Client: The target is the ubiquinol-cytochrome c chaperone domain-containing protein from Rhodospirillales: MPFSRFFKRRRFDDAANALYVALVEQSRQPAFYRDLGVADTLEGRYDMIILHAYMLFRRLGKGDDGGLRELSQETFDFMFNDMDQNLREMGVTDTGIGKRVQRMAEAFYGRTAAYDKALGQGGRALQQALGRNLYQGVMVPAETEDRMAAYVLAQMAHLDTIADATLLTGQITFIPLAE

The starting minibinder is: MSEEEREELERIMQFILREMLEEMERRGLDLGVDVDDEIFDEIVEKVFRSVPRSNPVALILKYALVYFYRKLRSQ

Structure prediction before any mutation:
Amino acid sequence: MPFSRFFKRRRFDDAANALYVALVEQSRQPAFYRDLGVADTLEGRYDMIILHAYMLFRRLGKGDDGGLRELSQETFDFMFNDMDQNLREMGVTDTGIGKRVQRMAEAFYGRTAAYDKALGQGGRALQQALGRNLYQGVMVPAETEDRMAAYVLAQMAHLDTIADATLLTGQITFIPLAE
Amino acid sequence: MSEEEREELERIMQFILREMLEEMERRGLDLGVDVDDEIFDEIVEKVFRSVPRSNPVALILKYALVYFYRKLRSQ
């Protein structure tokens, strides 16, 4: 049925767009840059998007609804379409699907793998992962790393409370940075 | 990213790409040939079958592969 193929390509367009907008808006809250020492540069803003994307996709992957898999892909597509333009500016060519996938995987793998491993280890592992992947080796006060780690844990716990049905609408809120 | 993490990523990507190409060959398909979305989705599902659903890093690699394949076809 040609109609079903068309709907399959657009099934979660509004929800995926809403999730991506919410993710970017939260990542750009001024308090992260003003109070928590994230560099207000292109790189720092990307690192914040990657951190929030990790948290969101981690939550979407926990759900049992098959529609969440489609929603996750469509949300990823919005994010990567935006990021792909920036990768082109960095001199990456449109050669072969393998090279583009490798470059994108390099942009995300190290950061997301580090965060995922740190969450399993406990202790100060999350602060250390944030130091390498969000703060990029720039020294910030230990209490700043602790506040960022506390935010990440609180945000992940909040995302875990959101029902699958709510996620499928794309109408979610991220919790604000605590004062 | 550490050099070890980069090398591991390269091994994983080469493995996935090889598995994708082998499955396409088994079906008599070529990457540049008219492979519809349903057949492509079947191949991706077969290659990623052993990946746990709750593994966000592996899911991100899957989403990226699907994104770039579909974008390449639409050009």

Consultant: All structures and binding effects here are model predictions, not experimental findings.

Client: How would the binder mutation E19L change the interaction with the target?

Consultant: It is predicted to strengthen it, making this mutant the running best. The starting design has no reliable placement, and L19, in binder helix 1, makes no lasting target contact, so contacts don't explain the gain.

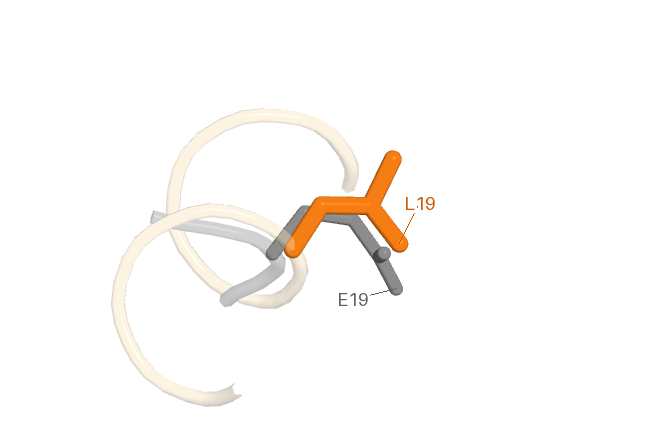
E19L, with the old binder overlaid on the new pose: old side chain gray, new orange, and target residues, otherwise blue, too distant to draw. Dashes in these pictures mark polar contacts in a single prediction; the text counts only contacts that most of the models share.

Client: Does the L59T, Y63S, A64I, F68E mutant still hold onto the target as well as before?

Consultant: No, its predicted hold is weaker, and it cannot be placed reliably. In binder helix 3, Y63 lies against target F57, S72, Q73 and F76, and F68 against target V101, Q102 and A105. Small or charged replacements probably suit these largely nonpolar patches poorly.

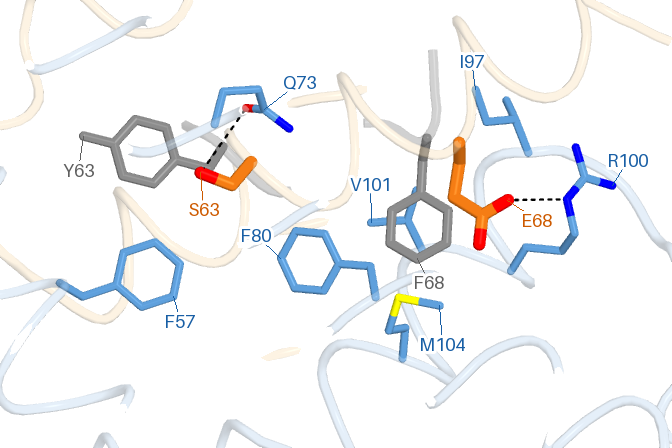
Y63S and F68E, with target F57, Q73, F80 and V101.

Client: Is the E5W, I60V, Y67T mutant worth synthesizing for tighter binding?

Consultant: No, it is expected to bind far worse. Binder I60 nestles against target F57, F108 and T112, while Y67 meets target F76, D77 and F80 and hydrogen-bonds to N81. The mutant has no dependable pose; shorter side chains may leave gaps at both sites.

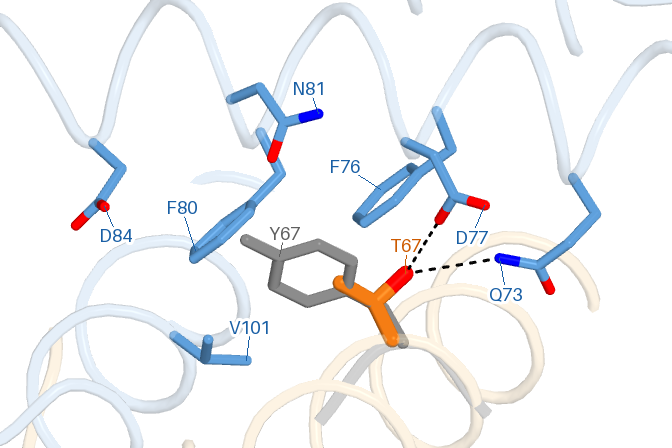
Y67T, with target F76, D77, F80 and N81.

Client: Does I60A reduce how well the binder holds on?

Consultant: Yes, the predicted hold is greatly reduced, and no clear pose remains. This lone mutation shows that I60 matters, presumably because alanine's methyl group cannot fill the space among target F57, F108 and T112.

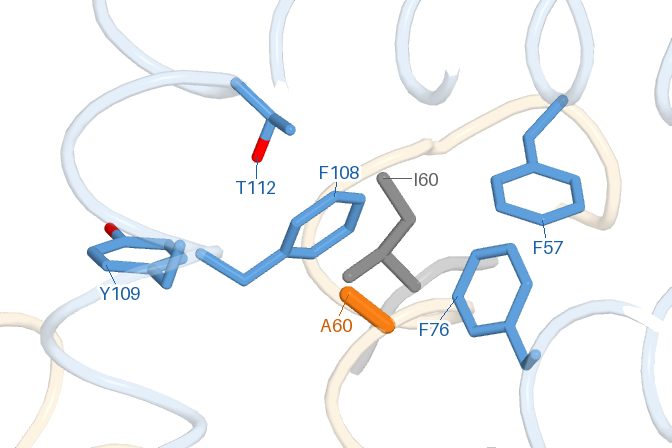
I60A, with target F57, F108 and T112.

Client: Do M13L, Y63F, A64H and R73K make the association less stable?

Consultant: Yes, the modelled association is less stable. Binder Y63 and A64 both touch target F76 beforehand, whereas binder M13 and R73 have no regular partner. Without a trustworthy pose for the mutant, the cause is unclear.

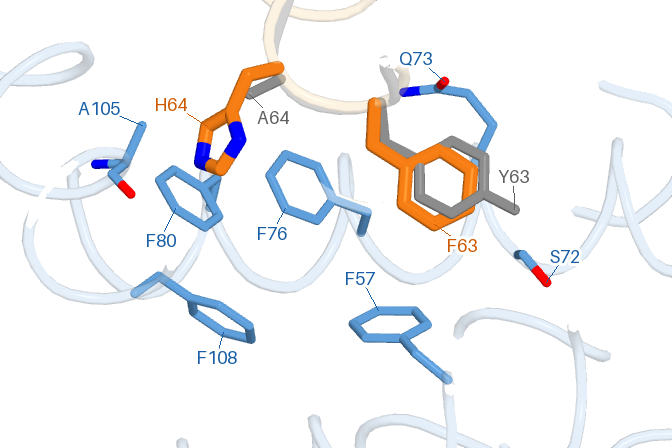
Y63F and A64H, with target F57, F76 and F108.

Client: How would Y63A, L65I and Y67Q change the interaction?

Consultant: They would greatly weaken it, by prediction, leaving no convincing pose. Both binder tyrosines rest on target F76, while binder L65 has no steady contact. Losing two aromatic rings is the likeliest explanation.

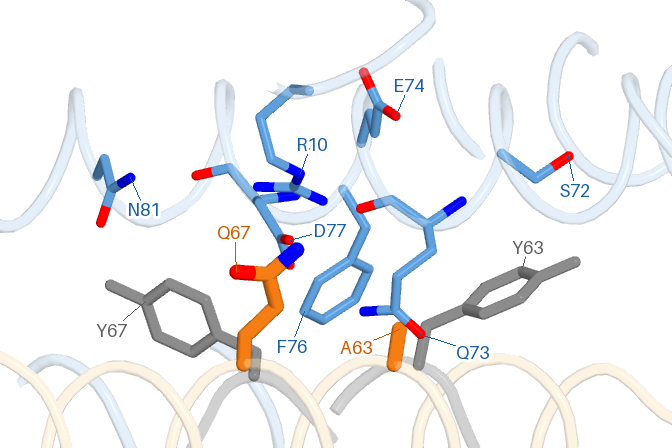
Y63A and Y67Q overlaid on the earlier pose, with target Q73, F76, D77 and N81.

Client: Does the F48A, K62S, Y63F, A64H mutant hold on as well as the running best?

Consultant: Yes, and far better in the prediction, so it becomes the running best. Where A64 reaches only target F76, H64 also reaches F80, M104, A105 and F108, plausibly filling a hollow. Binder A48 gains a backbone hydrogen bond to target R69, F63 keeps the tyrosine's contacts, and S62, like the lysine, grazes target Q73. Y63F and A64H also appear in a losing mutant, so the accompanying mutations matter.

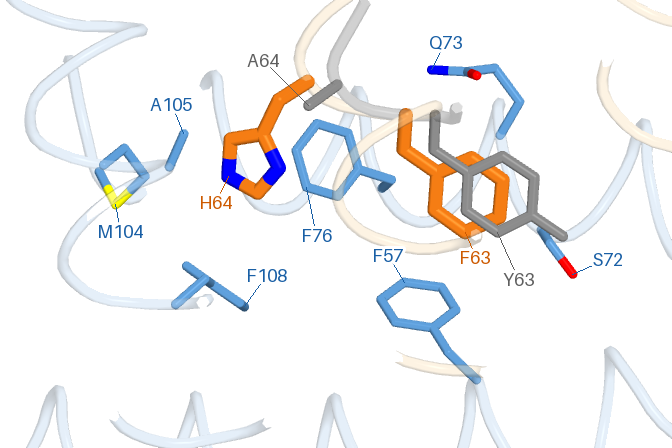
Y63F and A64H, with target F76, M104, A105 and F108.

Client: Is the F40D, R53P, K71L mutant worth making for tighter binding?

Consultant: Likely so: predicted binding improves, and this is the new running best. In a binder loop, R53 forms a salt bridge with target D64 but sits near the positive R69. P53 instead rests on target G61, possibly easing repulsion. Binder L71 keeps the contact with target I97, and position 40 stays unengaged. The pose also shifts, bringing helix 1 against target I97 and G98, so no single mutation earns the credit.

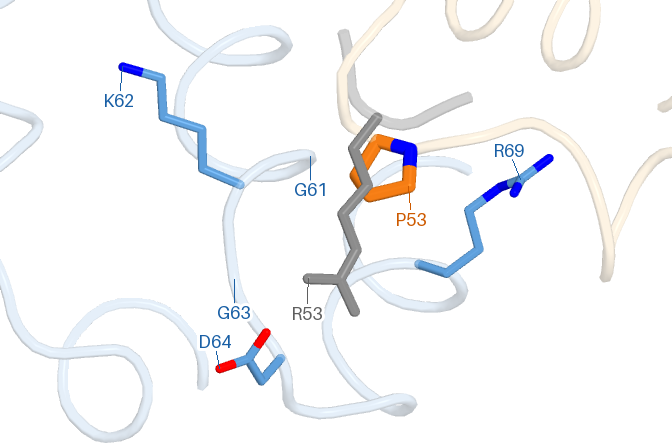
R53P, with target G61, D64 and R69.

Client: Do P53A, S62I and R73K reduce the hold?

Consultant: Yes, the computed hold is reduced. A53 still touches target G61, and binder position 73 remains free. Binder S62 now hydrogen-bonds to target R69, whereas I62 merely brushes Q73, so losing that polar link may contribute.

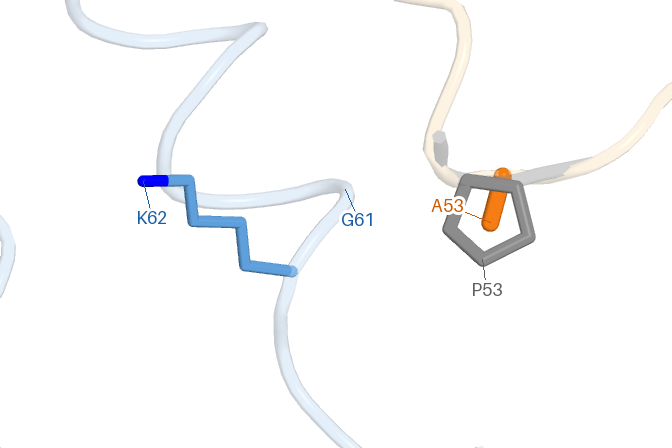
P53A, with target G61 and K62.

Client: Do E8R, E45R, A48M and V66M destabilize the association?

Consultant: Yes, it is predicted to be less stable. R8 adds contact with target K99 and a hydrogen bond to Q102, M48 and M66 keep their predecessors' contacts, and R45 has none. However, binder V47 and V51 lose backbone hydrogen bonds to target R69, perhaps because added bulk disturbs that region.

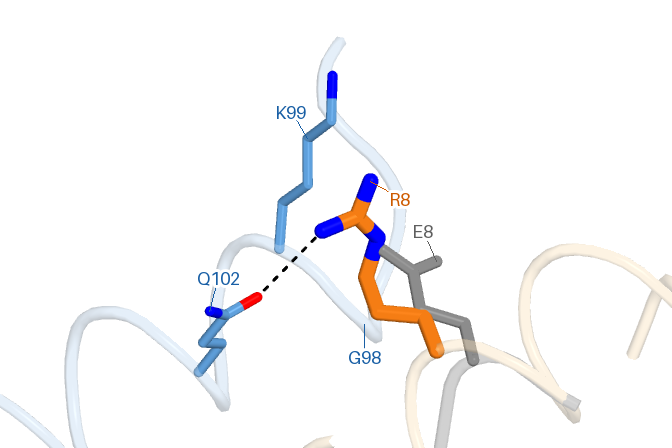
E8R, with target G98, K99 and Q102.

Client: How would I12N, D41M and V66T change the interaction?

Consultant: Little change is predicted, so the running best stands. N12 swaps packing on target G98 for a hydrogen bond to its backbone, T66 still meets target Q73, and position 41 stays uninvolved. Binder V47 loses its bond to target R69 here too, so that loss need not be costly.

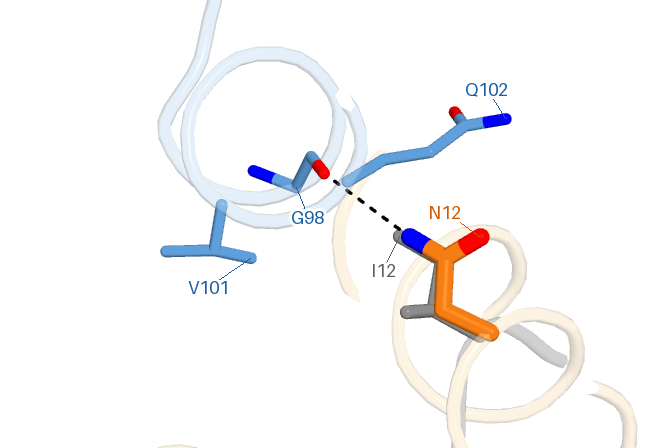
I12N, with target G98, V101 and Q102.

Client: Does the Q14R, L29E mutant hold on as well as before?

Consultant: Yes, and better, according to the prediction; it becomes the running best. Neither position, in helix 1 or the following loop, keeps contact with the target before or after. Binder I60 gains contact with target F108, and binder R70 no longer sits near the like-charged target R10, suggesting an indirect effect.

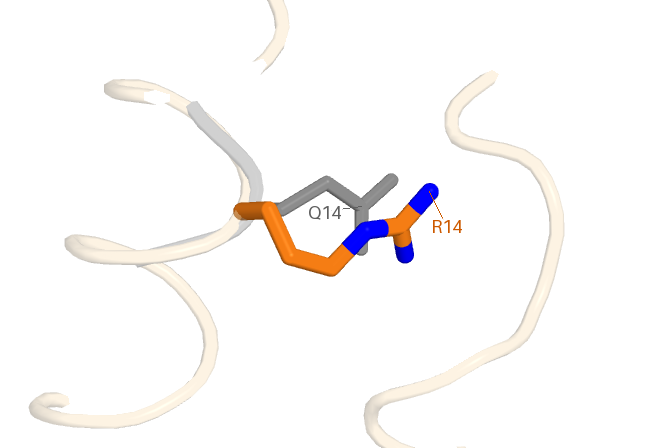
Q14R, with no target residue near enough to draw.

Client: Is R73K alone worth synthesizing for tighter binding?

Consultant: Probably not; predicted binding looks unchanged. Neither side chain engages the target, which suggests that the other mutations account for the earlier losses involving R73K.

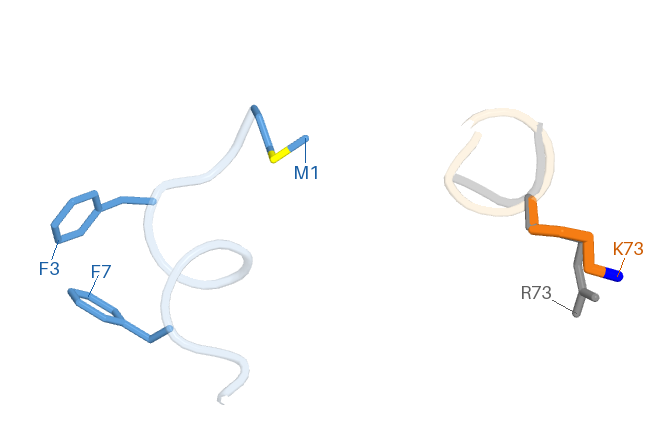
R73K, with target M1, F3 and F7.

Client: Do V51M, L71V and R73N loosen the hold?

Consultant: No, the modelled hold is about the same. M51 loses the backbone hydrogen bond to target R69, the shorter V71 falls away from target I97, and N73 stays free. Those lost contacts seem dispensable here.

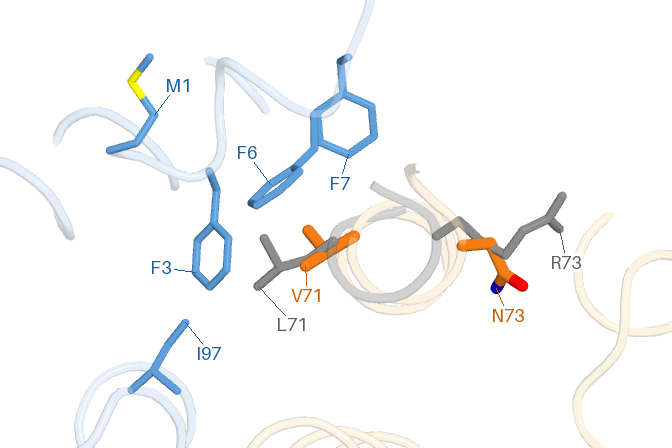
L71V and R73N, with target F3, F6, F7 and I97.

Client: Do R49D and P53W make the association less stable?

Consultant: No, expected stability is about the same. D49 forms a salt bridge with target R5, and W53 extends beyond target G61 to G63 and R69. Binder P56 loses contact with target Y54, so gains and losses may cancel.

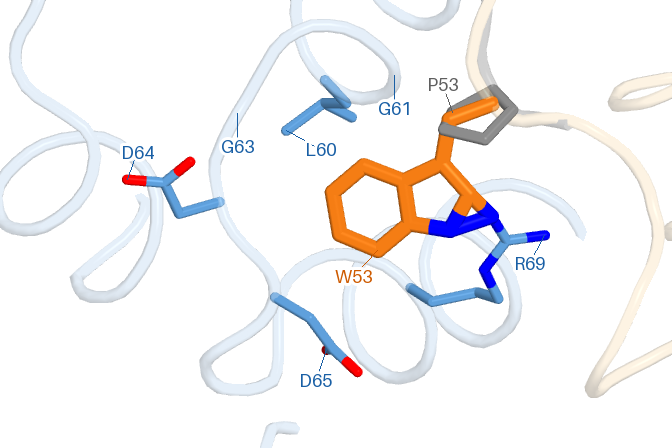
P53W, with target G61, G63 and R69.

Client: How would E8H, F15N and S50Y change the interaction?

Consultant: They are predicted to leave it much as it is. H8 adds contact with target K99 and a hydrogen bond to Q102, N15 gives up the phenylalanine's contact with target E106, and position 50 still only skims target R69. As with E8R, the extra bond comes with no overall gain.

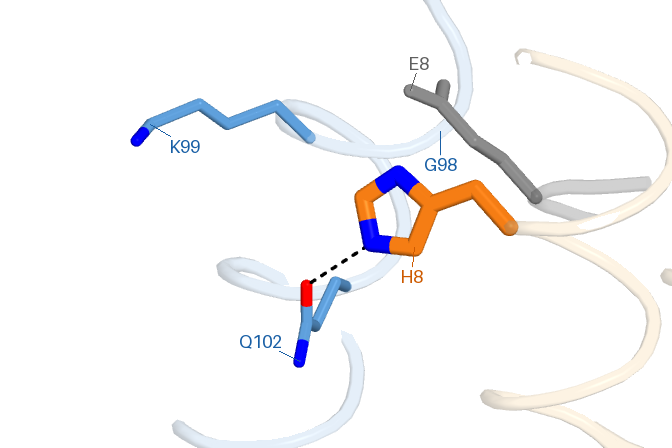
E8H, with target G98, K99 and Q102.

Client: Does the E5L, I16M, Q75F mutant still hold on as well?

Consultant: Yes, about as well in the prediction. M16 settles against target A105, which I16 hardly reaches, but position 5 loses target I97 and binder I12 loses target G98. F75 finds no partner. It looks like an even trade.

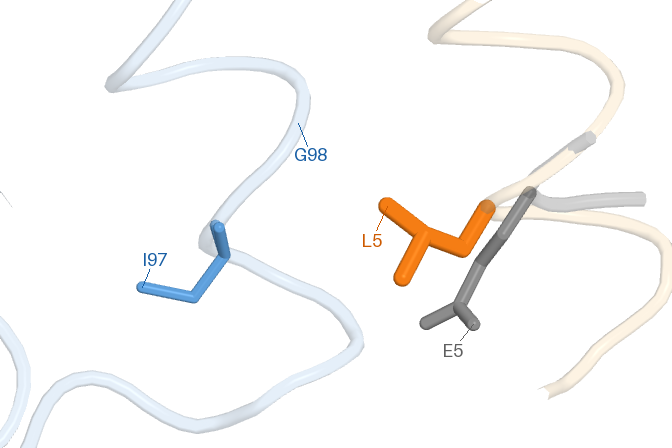
E5L, with target I97 and G98.

Client: Which design is best overall?

Consultant: The one carrying Q14R, E19L, L29E, F40D, F48A, R53P, K62S, Y63F, A64H and K71L. It has a confidently modelled interface and is predicted to bind far better than the start: MSEEEREELERIMRFILRLMLEEMERRGEDLGVDVDDEIDDEIVEKVARSVPPSNPVALILSFHLVYFYRLLRSQ

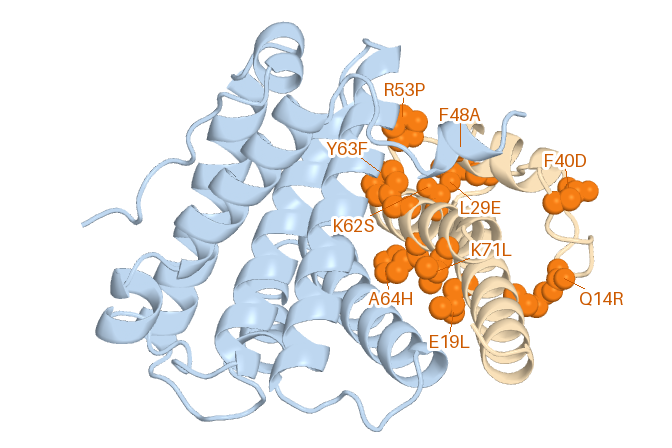
The final complex, with the target pale blue, the binder pale orange and mutated side chains as orange spheres.

Client: What does this target want from a binder?

Consultant: The predictions favor large nonpolar and aromatic side chains along binder helix 3, covering target F57, F76, F80 and F108. I60 has the clearest support; combined mutations point to rings at 63, 67 and 68, and to H64 in a suitable context.

Around that core, the favored design makes polar links: binder Y67 to target N81, R70 to target D77, R27 to target D116, and E23 to target Y109, which binder L19 also touches. Near target R69, the predictions favor backbone hydrogen bonds, a small polar residue at binder 62 and no positive charge at 53.

They disfavor shrinking I60 or trading the core rings for small or charged side chains, and extra contacts at the rim bring little predicted benefit.